The target is a toluene tolerance protein from Colwelliaceae.

Target sequence: MRTAFFLLLSVFSLSLAAQPTLTPKEVISQTGDKLFSRIAASQTELQKFPELMRNIVEEELMPAVDYRYAAFKILGKHVRKASKEQRIKFVNSMKHYLVRTYATALNQYKDQKVSYGQSKLSNSGKLASVDALISENGKPDIHLTFQMRQNRETGQWKAYDMIVEGISLLSSKQSEFNTRINKYGLDQVTIELAALNK

Starting nanobody, numbered sequentially rather than by an antibody scheme: DVQLVESGGGLVQPGGSLRLSCAASGDTISNFIMGWYRQAPGKQRELVATIRPNGSTNYADSVKGRFTISRDNAKNTVYLQMNSLRPEDTAVYYCNAIRVSPGLLPPDYWGQGTLVTVSS

Computed backbone of the complex, before any changes:
Amino acid sequence: MRTAFFLLLSVFSLSLAAQPTLTPKEVISQTGDKLFSRIAASQTELQKFPELMRNIVEEELMPAVDYRYAAFKILGKHVRKASKEQRIKFVNSMKHYLVRTYATALNQYKDQKVSYGQSKLSNSGKLASVDALISENGKPDIHLTFQMRQNRETGQWKAYDMIVEGISLLSSKQSEFNTRINKYGLDQVTIELAALNK
Amino acid sequence: DVQLVESGGGLVQPGGSLRLSCAASGDTISNFIMGWYRQAPGKQRELVATIRPNGSTNYADSVKGRFTISRDNAKNTVYLQMNSLRPEDTAVYYCNAIRVSPGLLPPDYWGQGTLVTVSS
């Protein structure tokens, strides 16, 4: 029994060598394919209960989204002044806001198709971009770029920004929230964020 | 919301030229994909030309080399210069604006249309 156990440990040790991580493009494309396949398979349930799209978004899309990093970038200079509890509350409100926002948009999804294009890696190898197109017959393509970041501990790639026709979601939200936090304070803005799209 | 008003349509002979204008109000067009569509009698509406926020343009094959889309952000106006007009260009021409926003399904807006008739 002890000899067989050591042989099994040796086999498992070899199996754990250098596990390949998904590339930035593979994260985006596999997430998109799983998301839209699940939406298509769930159409009967979604017609009766559109709120179930929030579960699909949370389970299929949000694991590929670096919403904590995005939230801290949106806070910008206010991060240093925020307590740990204030940061956690803002991050959680941002996550739920993104779930509600994407679910609302995806419930209106019809004939659009998504295709994936070029990816580019930064010189450091820790940042990347992935191009995509939203296409609909008889309409111009919508050009997207996902800005991606690699987690140092896990090696996983996640998106922290989406650029739509040259307009950054992250920059737009940073500008909006910077003004509101200066005027109303972080706690009030966090409450408002938690209430958006409810 | 943005409101779009087209002008410049009319009757023109084959080989002639027209310049269509689309005046926008209620929002600035600098962050919109602006476009011209046309609908001939008994046909579906079709894309003619687009211009993106970065200034890049795209054209339907049937109008390449004859039509030019441009924009003037200061005047909040989009133009379609139509040269070497043919009878098959006869249609109602519509201005379209797609708001570039952070989201999966950007909303779009339509003008009322302007009639172009190409006839001898």

Every structure and outcome below reflects how a structure prediction model sees the interface, and none is a laboratory measurement.

## Mutant 1: G103L

What happens when G103, in the binder's CDR3 loop, becomes leucine?

Prediction: Computed binding goes up over the starting design, and this mutant becomes the reference for the next comparison. Glycine only grazes target M162 and V164, whereas leucine packs against target T101, Y102 and L169. Adding a side chain to this partly hydrophobic patch seems to outweigh the loss of contact between binder L104 and target L106.

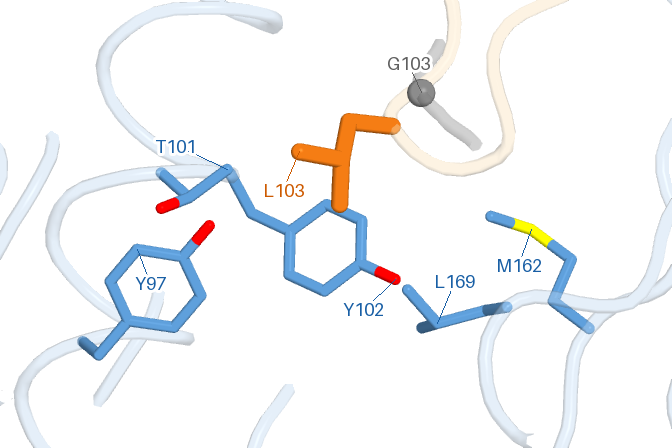
G103L near target T101, Y102 and L169, with the old residue gray, the new one orange and target residues blue. In every panel, a dashed line is a polar contact in that particular model; a bond that most other predictions lack is treated as absent in the text.

## Mutant 2: I33L and T50S

How does the binder respond to I33L in CDR1 with T50S in CDR2?

Prediction: The pair comes out behind. Residue 33 trades target E165 for P140, which residue 50 still touches, and binder I98 loses its hold on that proline. Binder R52 gains a hydrogen bond to target H143, and binder L105 meets target L106. The reshuffled packing may be the cost, but neither swap can be singled out.

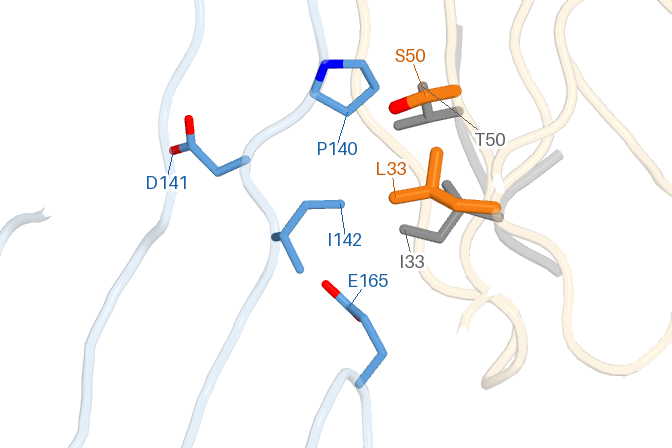
I33L and T50S beside target P140, D141, I142 and E165.

## Mutant 3: R52E and S101R

What follows from R52E in CDR2 together with S101R in CDR3?

Prediction: Computed binding drops steeply, and the binder cannot be placed reliably. In the reference, R52 hydrogen-bonds to the backbone of target D141, rests against H143 and forms a salt bridge with E165. Binder S101 merely brushes target V164. A glutamate facing E165 would probably be repelled, though the bulky new arginine could also contribute.

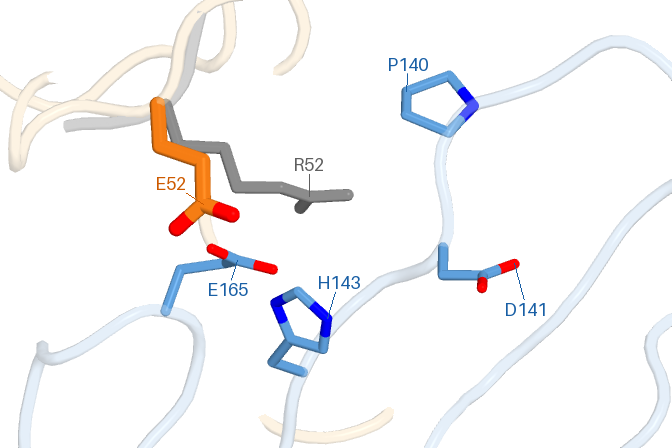
R52E overlaid on the earlier pose, near target D141, H143 and E165.

## Mutant 4: I33F and P102V

Where do I33F in CDR1 and P102V in CDR3 leave the binder?

Prediction: It lands behind the reference. Phenylalanine keeps target E165 and adds P140, while valine touches target L169 as proline does. However, packing is lost between binder R52 and target H143, and between binder I98 and target P140. The ring may crowd its neighbours, or the loop may miss proline's rigidity.

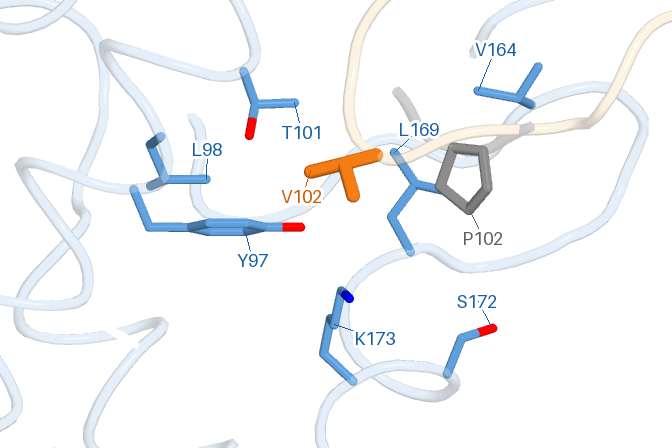
P102V among target V164, L169, S172 and K173.

## Mutant 5: L103W

What if the binder's new L103 grows into tryptophan?

Prediction: Computed binding stays about level, so leucine is kept. Tryptophan retains target T101 and Y102 and exchanges L169 for Y97. Binder L104 and L105 also pick up target I134 and Q112, respectively. The site apparently has room for a large ring without rewarding it.

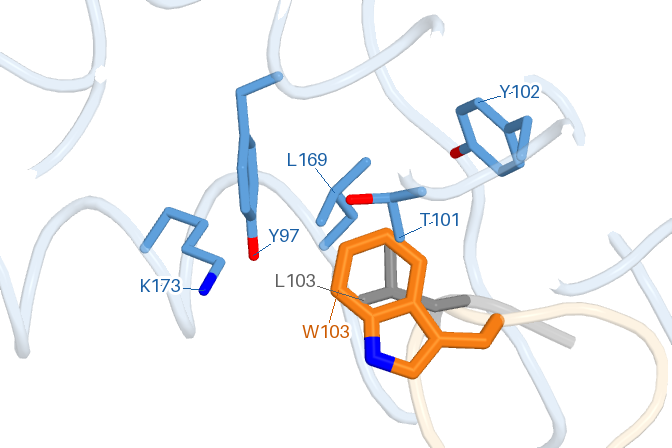
L103W beside target Y97, T101, Y102 and L169.

## Mutant 6: N31T and P53L

How do N31T in CDR1 and P53L in CDR2 fare together?

Prediction: They come out ahead, and both join the reference. Residue 31 lies against target I167 before and after. Proline 53 scarcely reaches target E165, but leucine packs onto I167 as well. Binder Y37 picks up a hydrogen bond to the backbone of target G138, while binder R52 and L103 lose packing with target E165 and Y102, respectively. Better cover for hydrophobic I167 is a plausible reason, although the swaps are not tested separately.

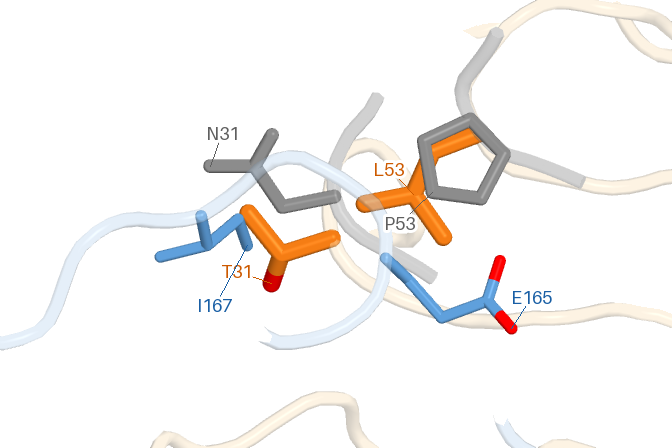
N31T and P53L beside target E165 and I167.

## Mutant 7: P106K

What does lysine do in place of P106 in the binder's CDR3?

Prediction: The mutant roughly ties with the reference and is not adopted. Proline's packing against target I142 gives way to a glancing contact with Q108, and binder L103 recovers target Y102. The loss and gain may cancel.

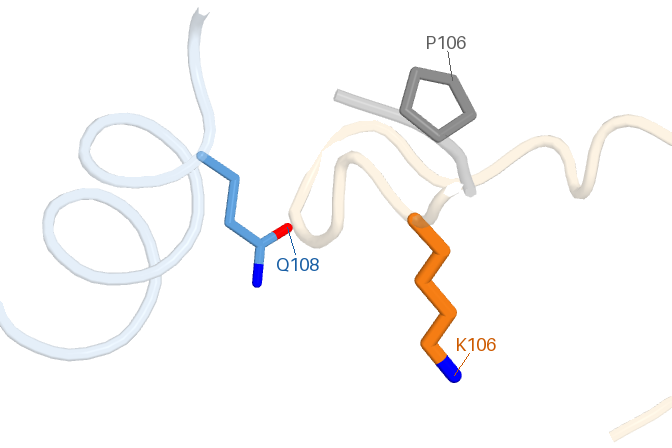
P106K near target Q108, with the old binder overlaid on the new pose.

## Mutant 8: R52H

How does histidine compare with arginine at binder position 52?

Prediction: Computed binding goes down sharply. Histidine hydrogen-bonds to target E165, but the salt bridge, the bond to the D141 backbone and the packing against H143 all disappear. This lone swap shows that R52 matters, probably because a shorter, mostly neutral side chain cannot serve all three target partners.

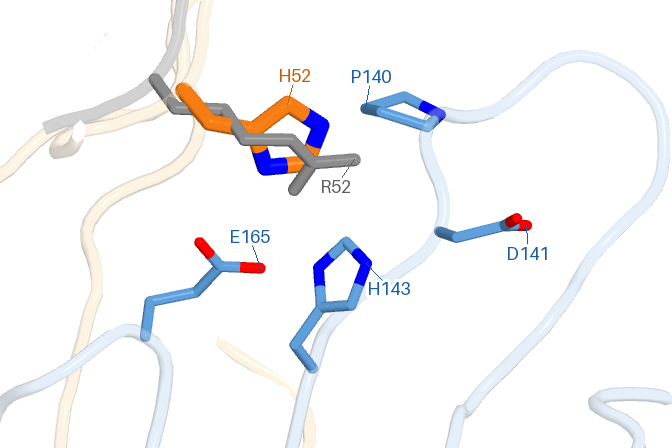
R52H beside target D141, H143 and E165.

## Mutant 9: T50I and R52K

What comes of pairing T50I with R52K in CDR2?

Prediction: This mutant falls far behind. Isoleucine still touches target P140, and lysine keeps the D141 backbone bond and E165 salt bridge while hydrogen-bonding to H143. The contacts do not explain the drop. Arginine's flat, branched tip may matter beyond its charge, or T50I may carry its own cost.

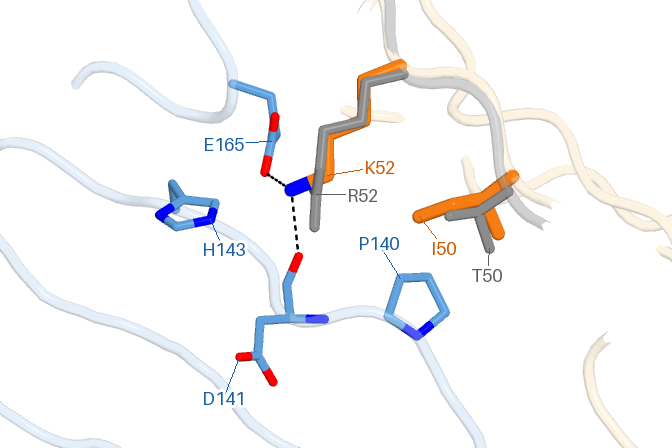
T50I and R52K near target P140, D141, H143 and E165.

## Mutant 10: R52S and L105T

What is the effect of R52S in CDR2 with L105T in CDR3?

Prediction: Computed binding plunges, and no dependable pose emerges. In the reference, binder L105 only skims target A105, Q108, Y109 and Q112. The likelier culprit is therefore serine, which lacks the reach and charge that R52 offers target D141 and E165, though L105T cannot be cleared.

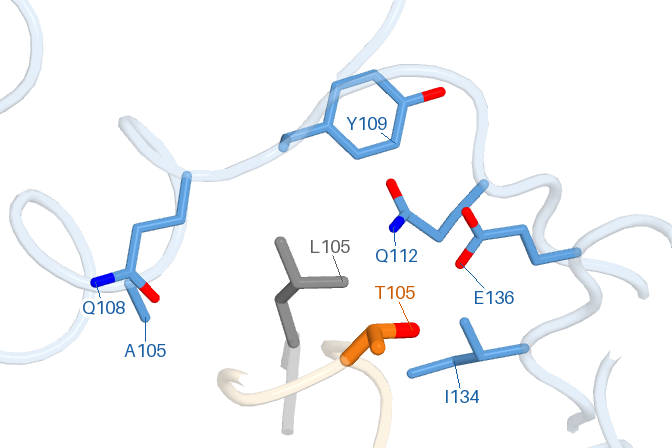
L105T overlaid on the earlier pose, near target A105, Q108, Y109 and Q112.

## Mutant 11: R52L

And if binder R52 becomes leucine, with nothing else changed?

Prediction: The mutant finishes far behind, its placement uncertain. Leucine could supply nonpolar packing, but its side chain can neither hydrogen-bond to target D141 nor pair with E165. Those polar links appear central to this position.

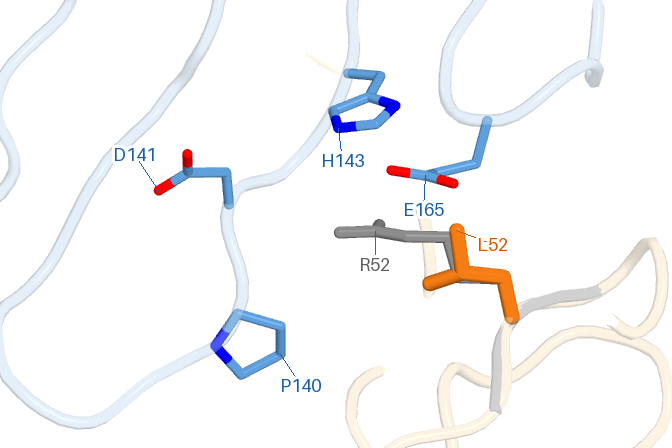
R52L overlaid on the earlier pose, near target D141, H143 and E165.

## Mutant 12: T50F and L103Y

How do two aromatic swaps, T50F in CDR2 and L103Y in CDR3, play out?

Prediction: Computed binding goes down. Phenylalanine keeps the contact with target P140, but tyrosine gives up leucine's packing against target T101 and finds no lasting partner. Tryptophan is tolerated here in an earlier reference, so size alone is an unlikely explanation, and T50F may share the blame.

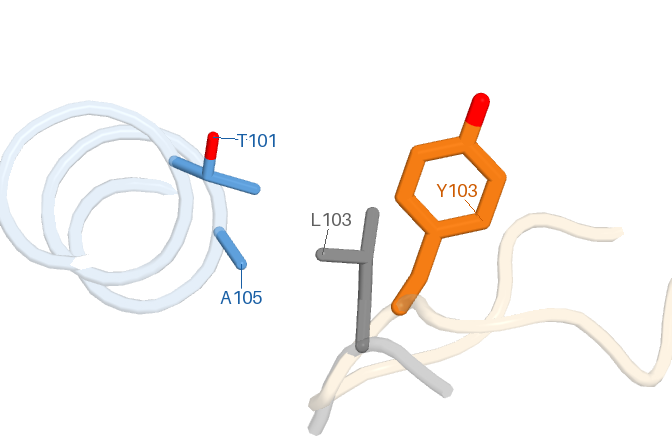
L103Y beside target T101 and A105.

## Mutant 13: I33H and P102M

What happens with I33H in CDR1 and P102M in CDR3?

Prediction: The pair comes out far behind, with no trustworthy pose to inspect. In the reference, I33 sits against target E165 and P102 against target L169. A polar ring at 33 or a more flexible loop at 102 could upset that fit.

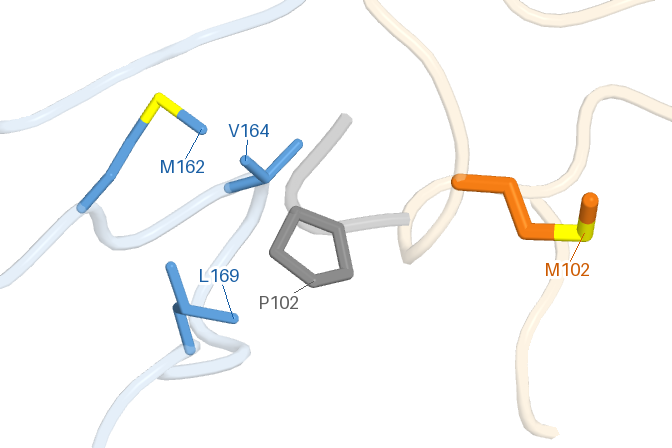
P102M overlaid on the earlier pose, near target M162, V164 and L169.

## Mutant 14: V100F and L103Y

What if L103Y is instead combined with V100F, also in CDR3?

Prediction: Computed binding falls a long way, and the model cannot settle on a placement. In the reference, V100 nestles among target V164, E165 and I167, while L103 touches target T101. Phenylalanine may not fit valine's space, but its effect cannot be separated from tyrosine's.

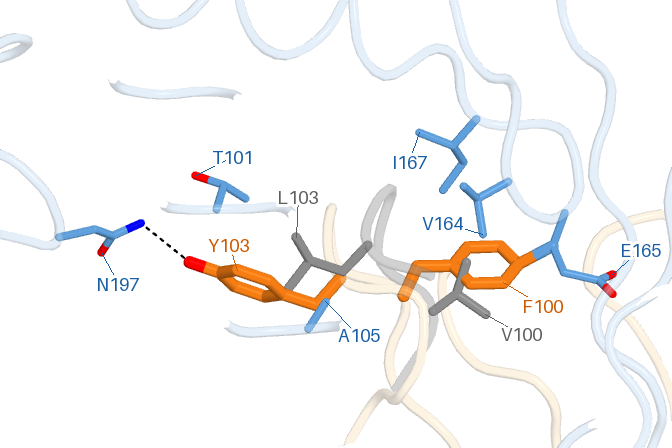
V100F and L103Y with target T101, V164, E165 and I167.

## Mutant 15: I33R and L105Y

How does the binder take I33R in CDR1 alongside L105Y in CDR3?

Prediction: It ends up far behind, without a reliable pose. Since I33 touches target E165, a positive charge might seem suitable, but binder R52 already pairs with that glutamate. A second arginine may crowd it, or tyrosine may be too bulky where leucine lightly meets target Q108 and Y109.

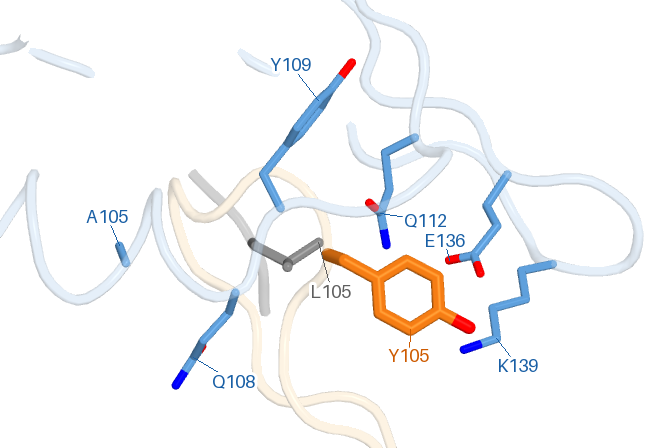
L105Y overlaid on the earlier pose, near target A105, Q108, Y109 and Q112.

## Mutant 16: L105Q and P106K

What results when P106K returns with the neighbouring CDR3 swap L105Q?

Prediction: Computed binding goes up, and both swaps are carried forward. Each new side chain only brushes target Q108, and proline's contact with target I142 is lost. Elsewhere, binder P102 gains target S168 and binder L104 gains target Y102 and M162, while binder V100 loses target I167. Because P106K alone makes little difference, L105Q seems to matter, by itself or with the lysine, perhaps by letting the loop settle differently.

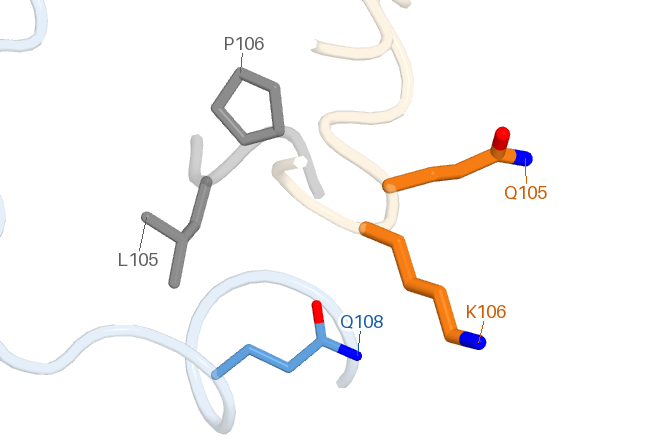
L105Q and P106K near target Q108, with the old binder overlaid on the new pose.

## Mutant 17: L103E

What does a negative charge do in place of binder L103?

Prediction: L103E comes out ahead and enters the reference. Glutamate preserves the packing against target T101 and adds a salt bridge to K173. Binder L104 also takes over from V100 against target V164. Glutamate's carbon stem probably stands in for leucine while its charged tip reaches a new partner.

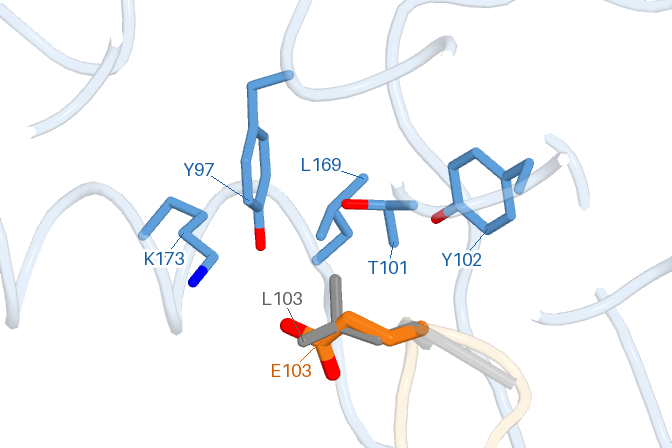
L103E beside target T101, Y102, L169 and K173.

## What the predictions favor

The best design is mutant 17, which carries N31T, P53L, G103E, L105Q and P106K. It comes out far ahead of the start in the prediction, with a confidently modelled interface.

Final sequence: DVQLVESGGGLVQPGGSLRLSCAASGDTISTFIMGWYRQAPGKQRELVATIRLNGSTNYADSVKGRFTISRDNAKNTVYLQMNSLRPEDTAVYYCNAIRVSPELQKPDYWGQGTLVTVSS

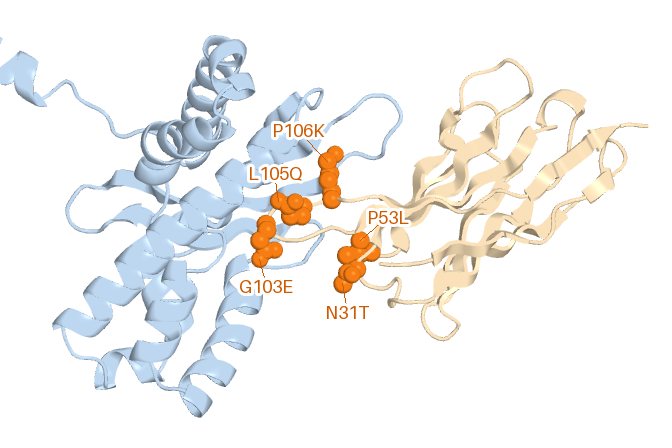
The final complex, with the target pale blue, the binder pale orange and side chains that differ from the start as orange spheres.

Above all, the predictions favor arginine at binder position 52, linking target D141, H143 and E165. Around it they favor modest, mostly nonpolar side chains: binder I33, T50 and I98 on target P140, binder V100 on target E165, and binder T31 and L53 on target I167. Binder Y37 and D108 add polar links to target G138 and K139, though neither is varied.

In CDR3, the favored pattern is proline at 102 against target L169, glutamate at 103 for target K173, and leucine at 104 on target Y102, M162 and V164. Glutamine at 105 accompanies lysine at 106, which in the final model lies against target Y109 and I142 and forms a salt bridge with E136.

The clearest thing to avoid is replacing binder R52. The predictions also discourage the swaps tried at binder positions 33, 50 and 102, phenylalanine at 100, tyrosine at 103 and tyrosine or threonine at 105, although that evidence comes only from paired swaps.